# Reshaping a nanobody against ribose 5-phosphate isomerase B

Target, ribose 5-phosphate isomerase B: MKIFIGSDHAGFGVKGELIEYLKSLPYEAFDCGPYEYNHEDDYPDFISQVAREVSNDPLNSRGIILGFSGQGEAMVANRFPNVRCAVFYGGTKHILTLSREHNDANMLSIGAHFVTTQEAKQAVELWLHTDFTNEERHIRRIKKIEQYD

Starting nanobody (VHH): EVQLVESGGGLVQPGGSLRLSCAASGFTVSKAYISWVRQAPGKGLEWIGRILFSGDAVYNPSLKSLVTISRDNSKNTLYLQMNSLRAEDTATYYCAKSKKKVGISPSGLSGLDYWGQGTTVTVSS

A model of the two together, with the target as the first chain:
């Protein structure tokens, strides 16, 4: 399983911590940038790189993207075919398990302003380890989403 | 050396509850991915669930309403709480640890390298 990760300036610090965390685990983690802090950068420039990788290999890759609220990043990601991006900005972690179990989400957008680094690590761990249930109703609905690609 | 020792099995009536323990030595339970697995007589292995570094657990979807996995870091021990037990829950229950990685496999059985001896649960009238 390959894990692609990207951010804008708002997610830059949390991205760095997540990459170190993922490399301490048996995951192949790839940093799609930015590689230096730039408070004027634009999230689509980096998020699109993560989304393209997942779009090209959705079964064998996952994407983790970070921004201020995570909303714009998810909007970029969801423009790519085969990408299903969920958003987490704190609150109940049950939304993370639902995004995997019901929606087969292959990207997770994190609102770095609204979570601690520890919360982001825990969210990513739970999300990566939660399986899609493969129930017929979920598969059917996902195929309907794909009709709009 | 890595060791896992299950306990708490025994005879229980249908509808009953039971808590199994997995005492770990040679590693720290909060820094490992540890699974519960069961094997009914004459059947294959069935993955029950896994505890994560955070203490959250992930479960086999078919069993997740029946079981709860937890741990006590001060005792270096993992637990499996089972409720509303049925005859089909009769099995040998194991805890198991991977050597280095946790797969994102649907079954959860891949890469389990260290196994306990098991504890037997019999659900019978």
């Amino acid at each position: 399983m390959k894990i692609f990760i990207g951010s804008d300036h708002a997610g830059f610090g949390v991205k760095g911590e997540l990459i170190e965390y993922l490399k301490s685990l048996p995951y192949e983690a790839f940093d799609c940038g930015p590689y230096e802090y730039n408070h004027e950068d634009d999230y689509p420039d980096f998020i699109s790189q993560v989304a393209r990788e997942v779009s090209n290999d959705p079964l064998n890759s996952r994407g983790i993207i970070l921004g201020f609220s995570g909303q714009g990043e998810a909007m970029v990601a969801n423009r790519f075919p085969n990408v299903r991006c969920a958003v987490f900005y704190g609150g109940t972690k049950h939304i993370l398990t639902l995004s995997r179990e019901h929606n087969d989400a292959n990207m997770l957008s994190i609102g770095a302003h609204f979570v601690t680094t520890q919360e982001a690590k825990q969210a990513v761990e739970l999300w990566l380890h939660t399986d899609f249930t493969n129930e017929e109703r979920h598969i059917r609905r996902i195929k309907k989403i794909e009709q709009y690609d | 050396e890595v060791q896992l020792v299950e306990s708490g099995g025994g005879l229980v009536q249908p509808g009953g509850s039971l808590r199994l323990s997995c005492a770990a030595s040679g590693f720290t339970v909060s820094k490992a991915y540890i699974s519960w697995v069961r094997q009914a007589p004459g059947k294959g292995l069935e993955w029950i669930g896994r505890i994560l570094f955070s203490g959250d657990a992930v479960y086999n979807p078919s069993l997740k309403s029946l079981v709860t996995i937890s741990r006590d870091n001060s005792k270096n021990t993992l637990y499996l709480q089972m409720n509303s037990l049925r005859a089909e829950d009769t099995a040998t229950y194991y805890c198991a640890k991977s050597k280095k990685k946790v797969g994102i496999s649907p079954s959860g059985l891949s890469g389990l390298d260290y196994w306990g001896q098991g504890t037997t649960v019999t659900v019978s009238s």

The site is largely helical. Target residues Gln122, Glu125, Leu126 and His129 lie along a helix, with loop residues Met1, Leu25, Pro26, Tyr27, Asp131 and Thr133 around them. Numbering is sequential along each chain and follows no antibody scheme.

In the starting binder, Tyr33 of CDR1 and Leu52, Phe53, Ser54 and Val58 of CDR2 meet this helix. From CDR3, Lys101 rests on target Pro26, and Ile104 on target Met1 and Tyr27. Binder Asp56 and Lys64 form salt bridges with target Lys93 and Glu101, respectively.

Every structure and outcome here is a computed prediction, and none comes from an assay. Each design is compared with its parent, the best design up to that point.

## CDR2 and CDR3 along the helix and the loop beyond it

What happens with Arg50Lys, in the binder's CDR2?

Result: The design scores above the starting nanobody and becomes the parent. Arg50 only grazes target His129, whereas Lys50 lies against it and forms a hydrogen bond. Binder Tyr33 also gains a hydrogen bond to His129, and binder Ser107 gains one to target Asp131. Lysine keeps the positive charge in a smaller end group, which may let the neighboring residues settle closer.

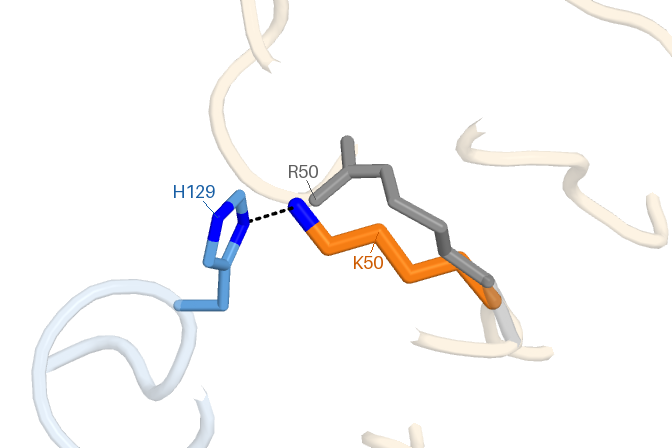
Arg50Lys beside target His129, with the old side chain in gray, the new one in orange and the target in blue. The close-ups each come from a single predicted structure, whose polar contacts are dashed; the discussion ignores those that don't recur across predictions.

How does Phe53His, also in CDR2, compare?

Result: It scores about level with the parent, so Phe53 stays. Histidine keeps the backbone hydrogen bond to target Glu125 and leans on that residue in place of target Leu25. A backbone bond needs no particular side chain, which may explain why a smaller, more polar ring is tolerated.

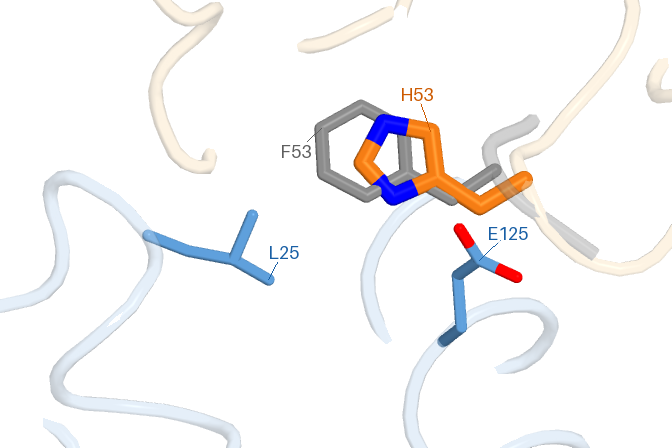
Phe53His with target Leu25 and Glu125.

What does Ser107Ile do in CDR3?

Result: The calculation strongly disfavors it. The parent's serine hydrogen-bonds to target Asp131, while the variant has no reliable bound arrangement from which to read contacts. Isoleucine removes the hydroxyl and would put a branched hydrocarbon beside a carboxylate, a plausible mismatch in both size and polarity.

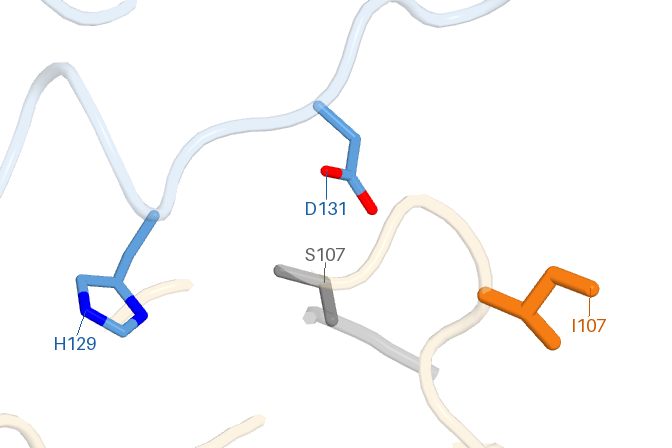
Ser107Ile laid onto the parent's pose, with target His129 and Asp131.

How does the CDR2 replacement Phe53Glu fare?

Result: It scores about the same as the parent and is not kept. The contact with target Leu25 and the backbone bond to target Glu125 disappear, and the new carboxylate sits near the like charge of Glu125. Binder Tyr33 gains packing against Glu125 but loses its hydrogen bond to target His129. These mostly unpromising changes do not explain the even outcome.

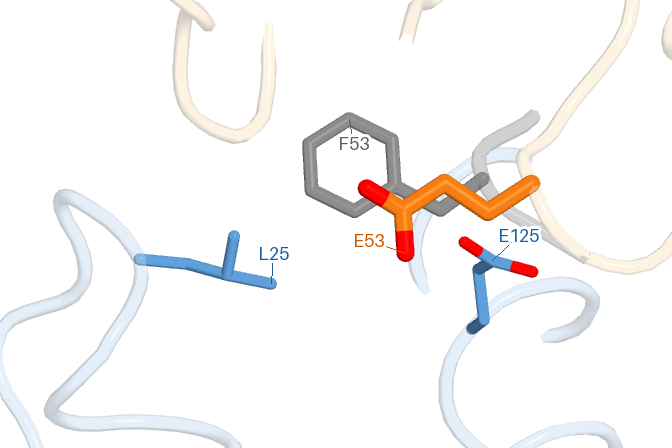
Phe53Glu with target Leu25 and Glu125.

## The three CDRs around target Glu125, His129 and Pro26

What comes of pairing Tyr33Phe in CDR1 with Gly103Tyr in CDR3?

Result: The pair scores far below the parent and cannot be placed on the target with confidence. Phenylalanine lacks the hydroxyl with which Tyr33 hydrogen-bonds to target Glu125 and His129. Gly103 skims target Pro26, Tyr27 and His129, where a large ring might crowd the interface or bend the loop. Either replacement could be responsible.

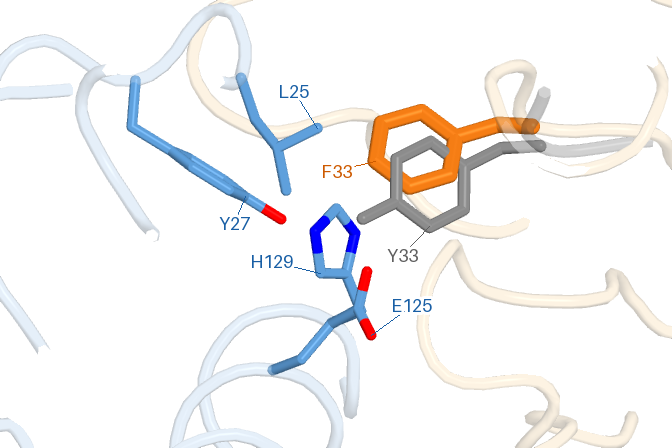
Tyr33Phe with target Leu25, Tyr27, Glu125 and His129.

What about Leu52Asn in CDR2 together with Val102Tyr in CDR3?

Result: This design is heavily disfavored, and its position on the target is uncertain. In the parent, Leu52 nestles against target Glu125, Leu126 and His129, while Val102 just brushes target Pro26. Polar asparagine is probably a poor substitute for leucine's nonpolar packing, although the added bulk of tyrosine may also matter.

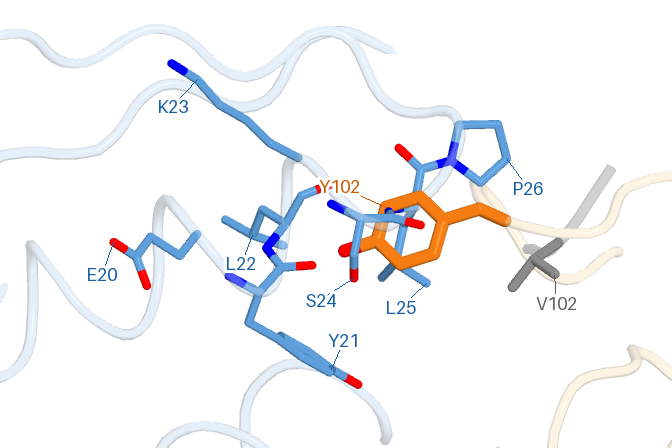
Val102Tyr superimposed on the parent's pose, with the target stretch from Glu20 to Pro26.

How do Tyr33Lys in CDR1 and Ser105Ala in CDR3 perform together?

Result: They score well below the parent, a large drop that leaves no dependable model of the complex. Lysine could in principle pair with target Glu125, but it lacks the flat ring that Tyr33 sets against target His129. Ser105 has only a glancing contact with His129, so the lost tyrosine is the likelier cause, though the effects are not separated.

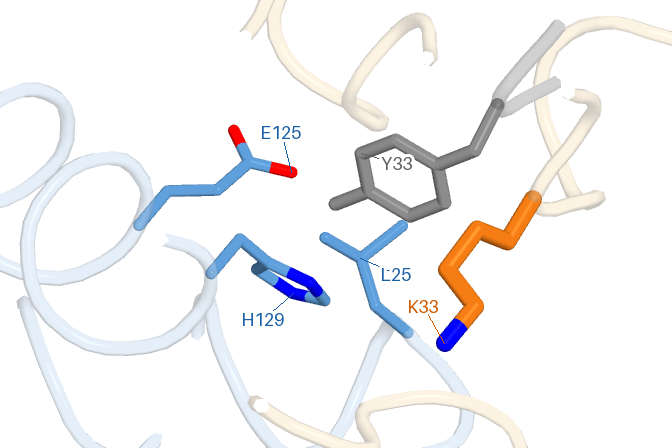
Tyr33Lys with target Leu25, Glu125 and His129.

## CDR2 against the helix face

What is the effect of Ser54Thr in CDR2?

Result: The design scores below the parent. Ser54 touches target Gln122 and hydrogen-bonds to target Glu125 through both side chain and backbone. Threonine retains a hydroxyl, yet the variant's placement is unresolved. Its extra methyl group branches right next to the backbone and may disturb the local geometry.

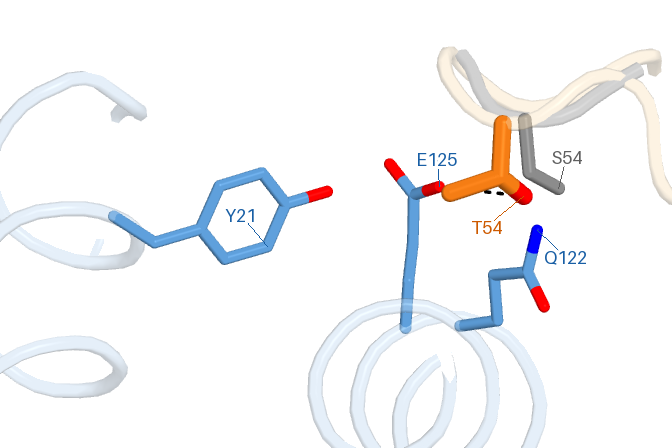
Ser54Thr with target Tyr21, Gln122 and Glu125.

Where does Leu52Phe, in the same loop, stand?

Result: It falls far below the parent, with no trustworthy pose. Phenylalanine is hydrophobic like leucine, but larger and more rigid. The surface formed by target Glu125, Leu126 and His129 therefore seems to select for shape as well as nonpolar character, which is consistent with the earlier design containing Asn52.

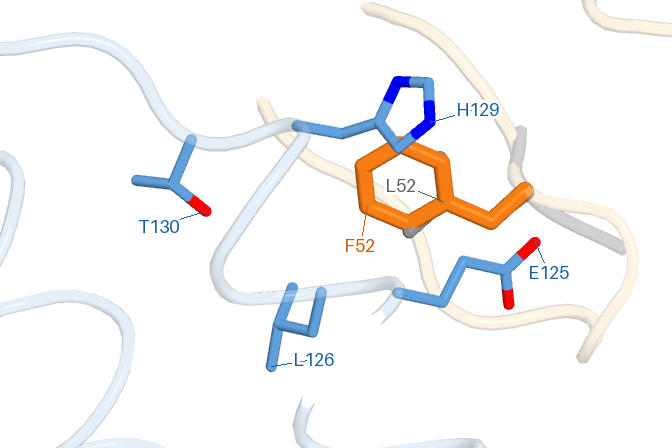
Leu52Phe laid onto the parent's pose, with target Glu125, Leu126, His129 and Thr130.

How does the calculation treat Ala57Leu in CDR2?

Result: It is strongly disfavored, and no clear binding arrangement emerges. Ala57 hardly reaches target Leu126, so direct contacts do not account for so large a drop. The small side chain may instead matter to the shape of CDR2 itself.

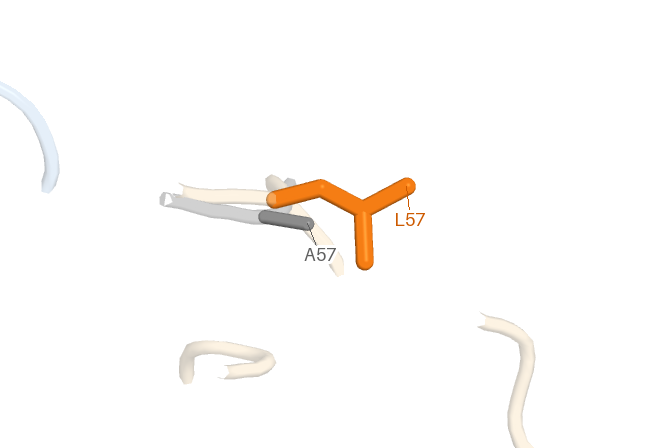
Ala57Leu, with no target residue close enough to be drawn.

## The CDRs near target His129 and Asp131

What happens when Tyr33Phe in CDR1 is combined with Lys100Ser in CDR3?

Result: The combination scores far below the parent and has no settled pose. Lys100 makes no persistent target contact in the parent, whereas Tyr33 hydrogen-bonds to target Glu125 and His129. Another large drop with Phe33 points toward the missing hydroxyl, but Lys100Ser also changes the loop's charge and could contribute.

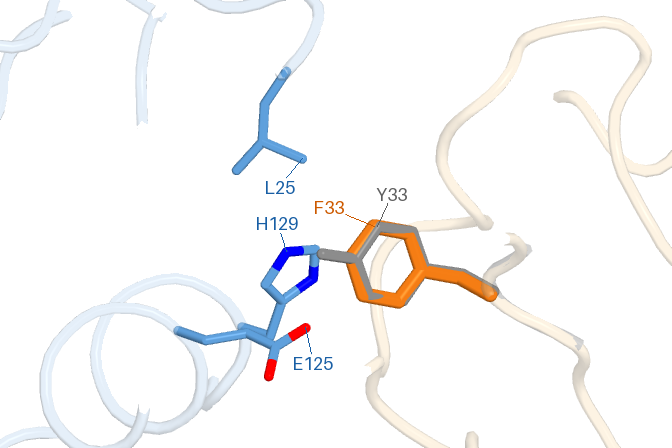
Tyr33Phe overlaid on the parent's pose, with target Leu25, Glu125 and His129.

What follows from Ser107Glu in CDR3?

Result: The calculation disfavors it. Serine's hydrogen bond to target Asp131 is lost, and glutamate finds no lasting partner on the target. Repulsion between the carboxylates is a reasonable explanation. Taken with Ser107Ile, this suggests that a small polar residue suits the position.

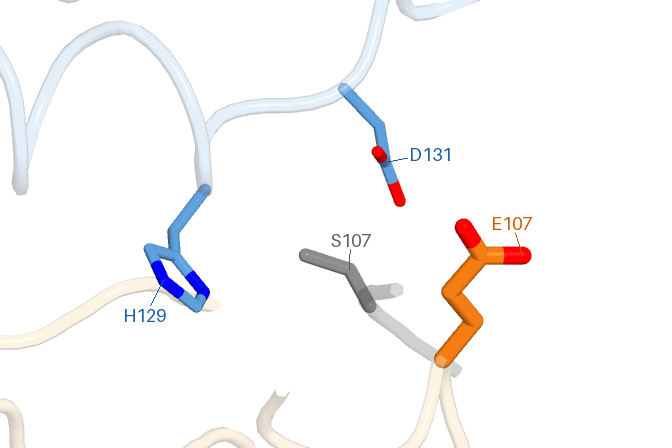
Ser107Glu with target His129 and Asp131.

How does Leu52Asn in CDR2 fare alongside Gly103His in CDR3?

Result: The design is disfavored by a wide margin, and its contacts cannot be read reliably. Asparagine again removes the leucine that fits against target Glu125, Leu126 and His129. Histidine adds a ring near target Pro26 and restricts a backbone that glycine leaves flexible. Both are plausible costs, and neither is isolated.

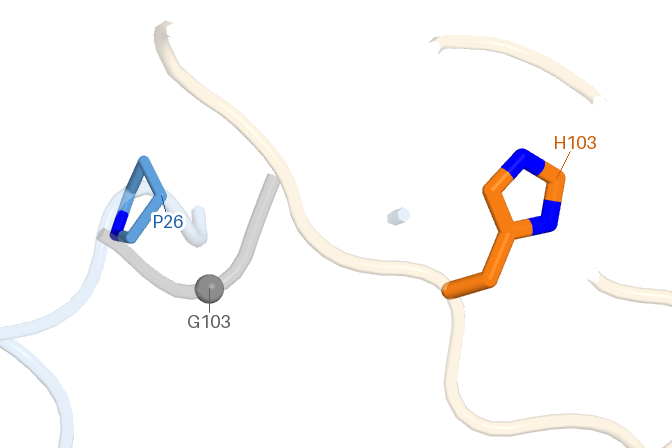
Gly103His laid onto the parent's pose, with target Pro26.

## CDR2 and CDR3 across the helix and its neighboring loops

What do Ser54Thr and Ala57Phe do together in CDR2?

Result: They score far below the parent, without a credible docked structure. Threonine alters the residue that hydrogen-bonds to target Glu125 and is already disfavored alone. The deeper drop here suggests a further cost from replacing the small alanine near target Leu126, in line with Ala57Leu.

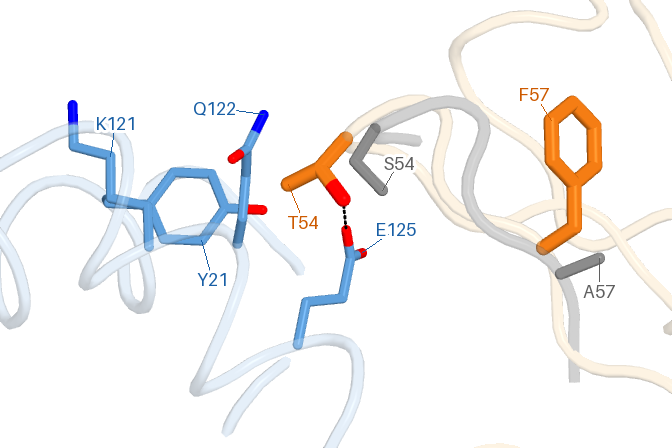
Ser54Thr and Ala57Phe with target Tyr21, Lys121, Gln122 and Glu125.

What about Val58Phe, further along CDR2?

Result: The calculation strongly disfavors this replacement and leaves the pose in doubt. Val58 sits against target His129, which binder Tyr33, Lys50 and Leu52 also contact. So closely surrounded a histidine probably leaves too little room for a phenyl ring in place of compact valine.

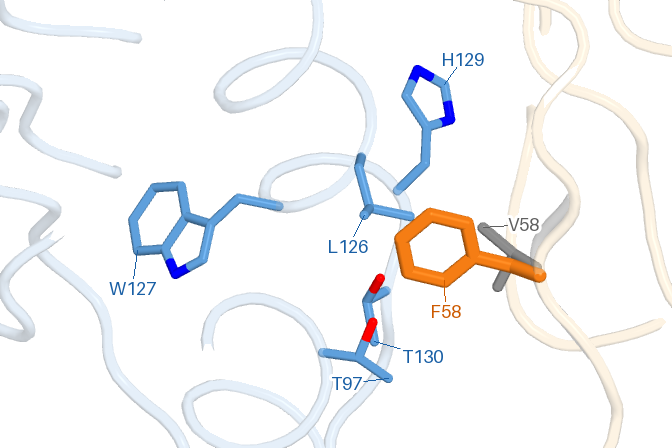
Val58Phe superimposed on the parent's pose, with target Thr97, Leu126, Trp127, His129 and Thr130.

How does Ser54Leu in CDR2 perform with Ile104Pro in CDR3?

Result: The pair is favored, and both replacements join Lys50 in the new parent. Leu54 gives up serine's side-chain hydrogen bond to target Glu125 but keeps the backbone bond, and its packing spans target Tyr21, Lys121, Gln122 and Glu125. Pro104 rests on target Tyr27, whereas Ile104 in the preceding parent only grazes target Pro26. Binder Tyr33 loses its hydrogen bond to Glu125.

Added nonpolar contact may outweigh the lost bonds. Leucine branches farther from the backbone than threonine, which could explain their different showing at position 54, and proline may steady CDR3. The credit cannot be assigned to either alone.

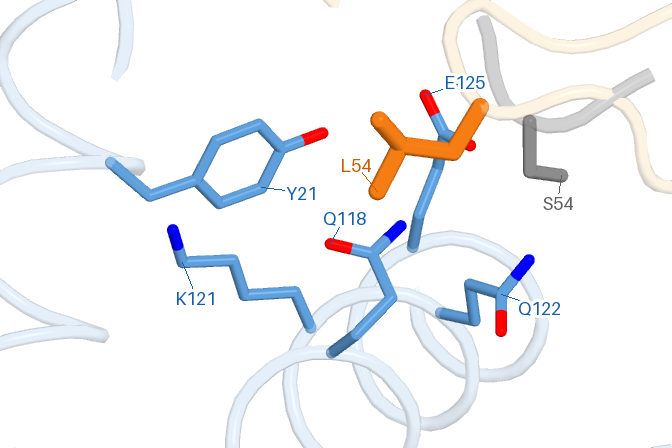
Ser54Leu with target Tyr21, Gln118, Lys121, Gln122 and Glu125.

What is the effect of Phe53Leu in CDR2?

Result: It scores above the parent and is carried forward. In that parent, Phe53 retains its backbone bond to target Glu125 but no longer lies against target Leu25. Leu53 keeps the bond and restores the packing, perhaps because a smaller aliphatic group fits more easily beside binder Leu54. Histidine and glutamate, both neutral in effect on an earlier parent, lack this Leu25 contact. Binder Ser107 loses its side-chain hydrogen bond to target Asp131, so that bond appears dispensable here.

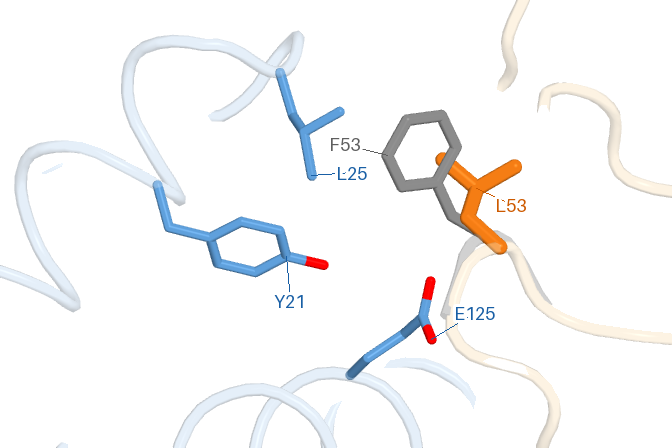
Phe53Leu with target Tyr21, Leu25 and Glu125.

How does Pro106Met in CDR3 compare?

Result: It scores on a par with the parent, and Pro106 stays. A faint contact with target Asp131 gives way to a faint one with target His129, and binder Ser107 loses its backbone hydrogen bond to Asp131. Neither side chain engages the target much, which may be why the exchange matters little.

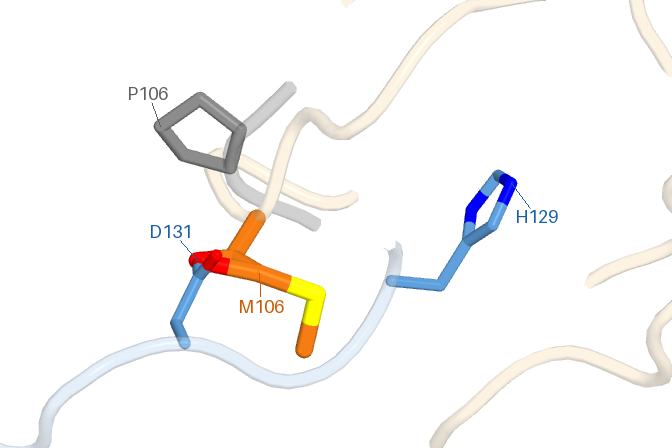
Pro106Met with target His129 and Asp131.

## The interface as a whole

The best design carries Arg50Lys, Phe53Leu, Ser54Leu and Ile104Pro. It scores far above the starting nanobody, and its interface is predicted with confidence.

Its sequence: EVQLVESGGGLVQPGGSLRLSCAASGFTVSKAYISWVRQAPGKGLEWIGKILLLGDAVYNPSLKSLVTISRDNSKNTLYLQMNSLRAEDTATYYCAKSKKKVGPSPSGLSGLDYWGQGTTVTVSS

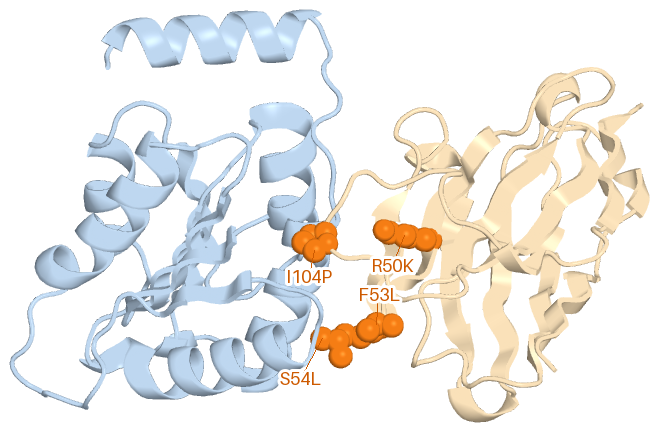
The whole final complex, with the target in pale blue, the binder in pale orange and the side chains that differ from the start as orange spheres.

The predictions favor a binder that closely surrounds target His129. Binder Tyr33 and Lys50 supply hydrogen bonds, while Leu52 and Val58 supply aliphatic packing of modest size. The case for tyrosine is suggestive, since it is only ever replaced alongside another residue.

Next to this cluster, the predictions favor leucines at binder positions 53 and 54. Their backbones hydrogen-bond to target Glu125, and their side chains cover target Leu25, Tyr21 and the helix around Lys121 and Gln122. Binder Pro104, favored jointly with Leu54, meets target Met1, Tyr27 and Leu128, and the small Ser107 offers its backbone to target Asp131. The salt bridges from binder Asp56 and Lys64 to target Lys93 and Glu101 persist, as does binder Pro61 against target Thr133, though no design tests them.

The predictions argue against phenylalanine at binder positions 52 and 58, bulk at 57, threonine at 54, and isoleucine or glutamate at 107. Designs with Asn52, a replaced Tyr33 or a ring in place of Gly103 are also disfavored, although that evidence comes only from paired replacements.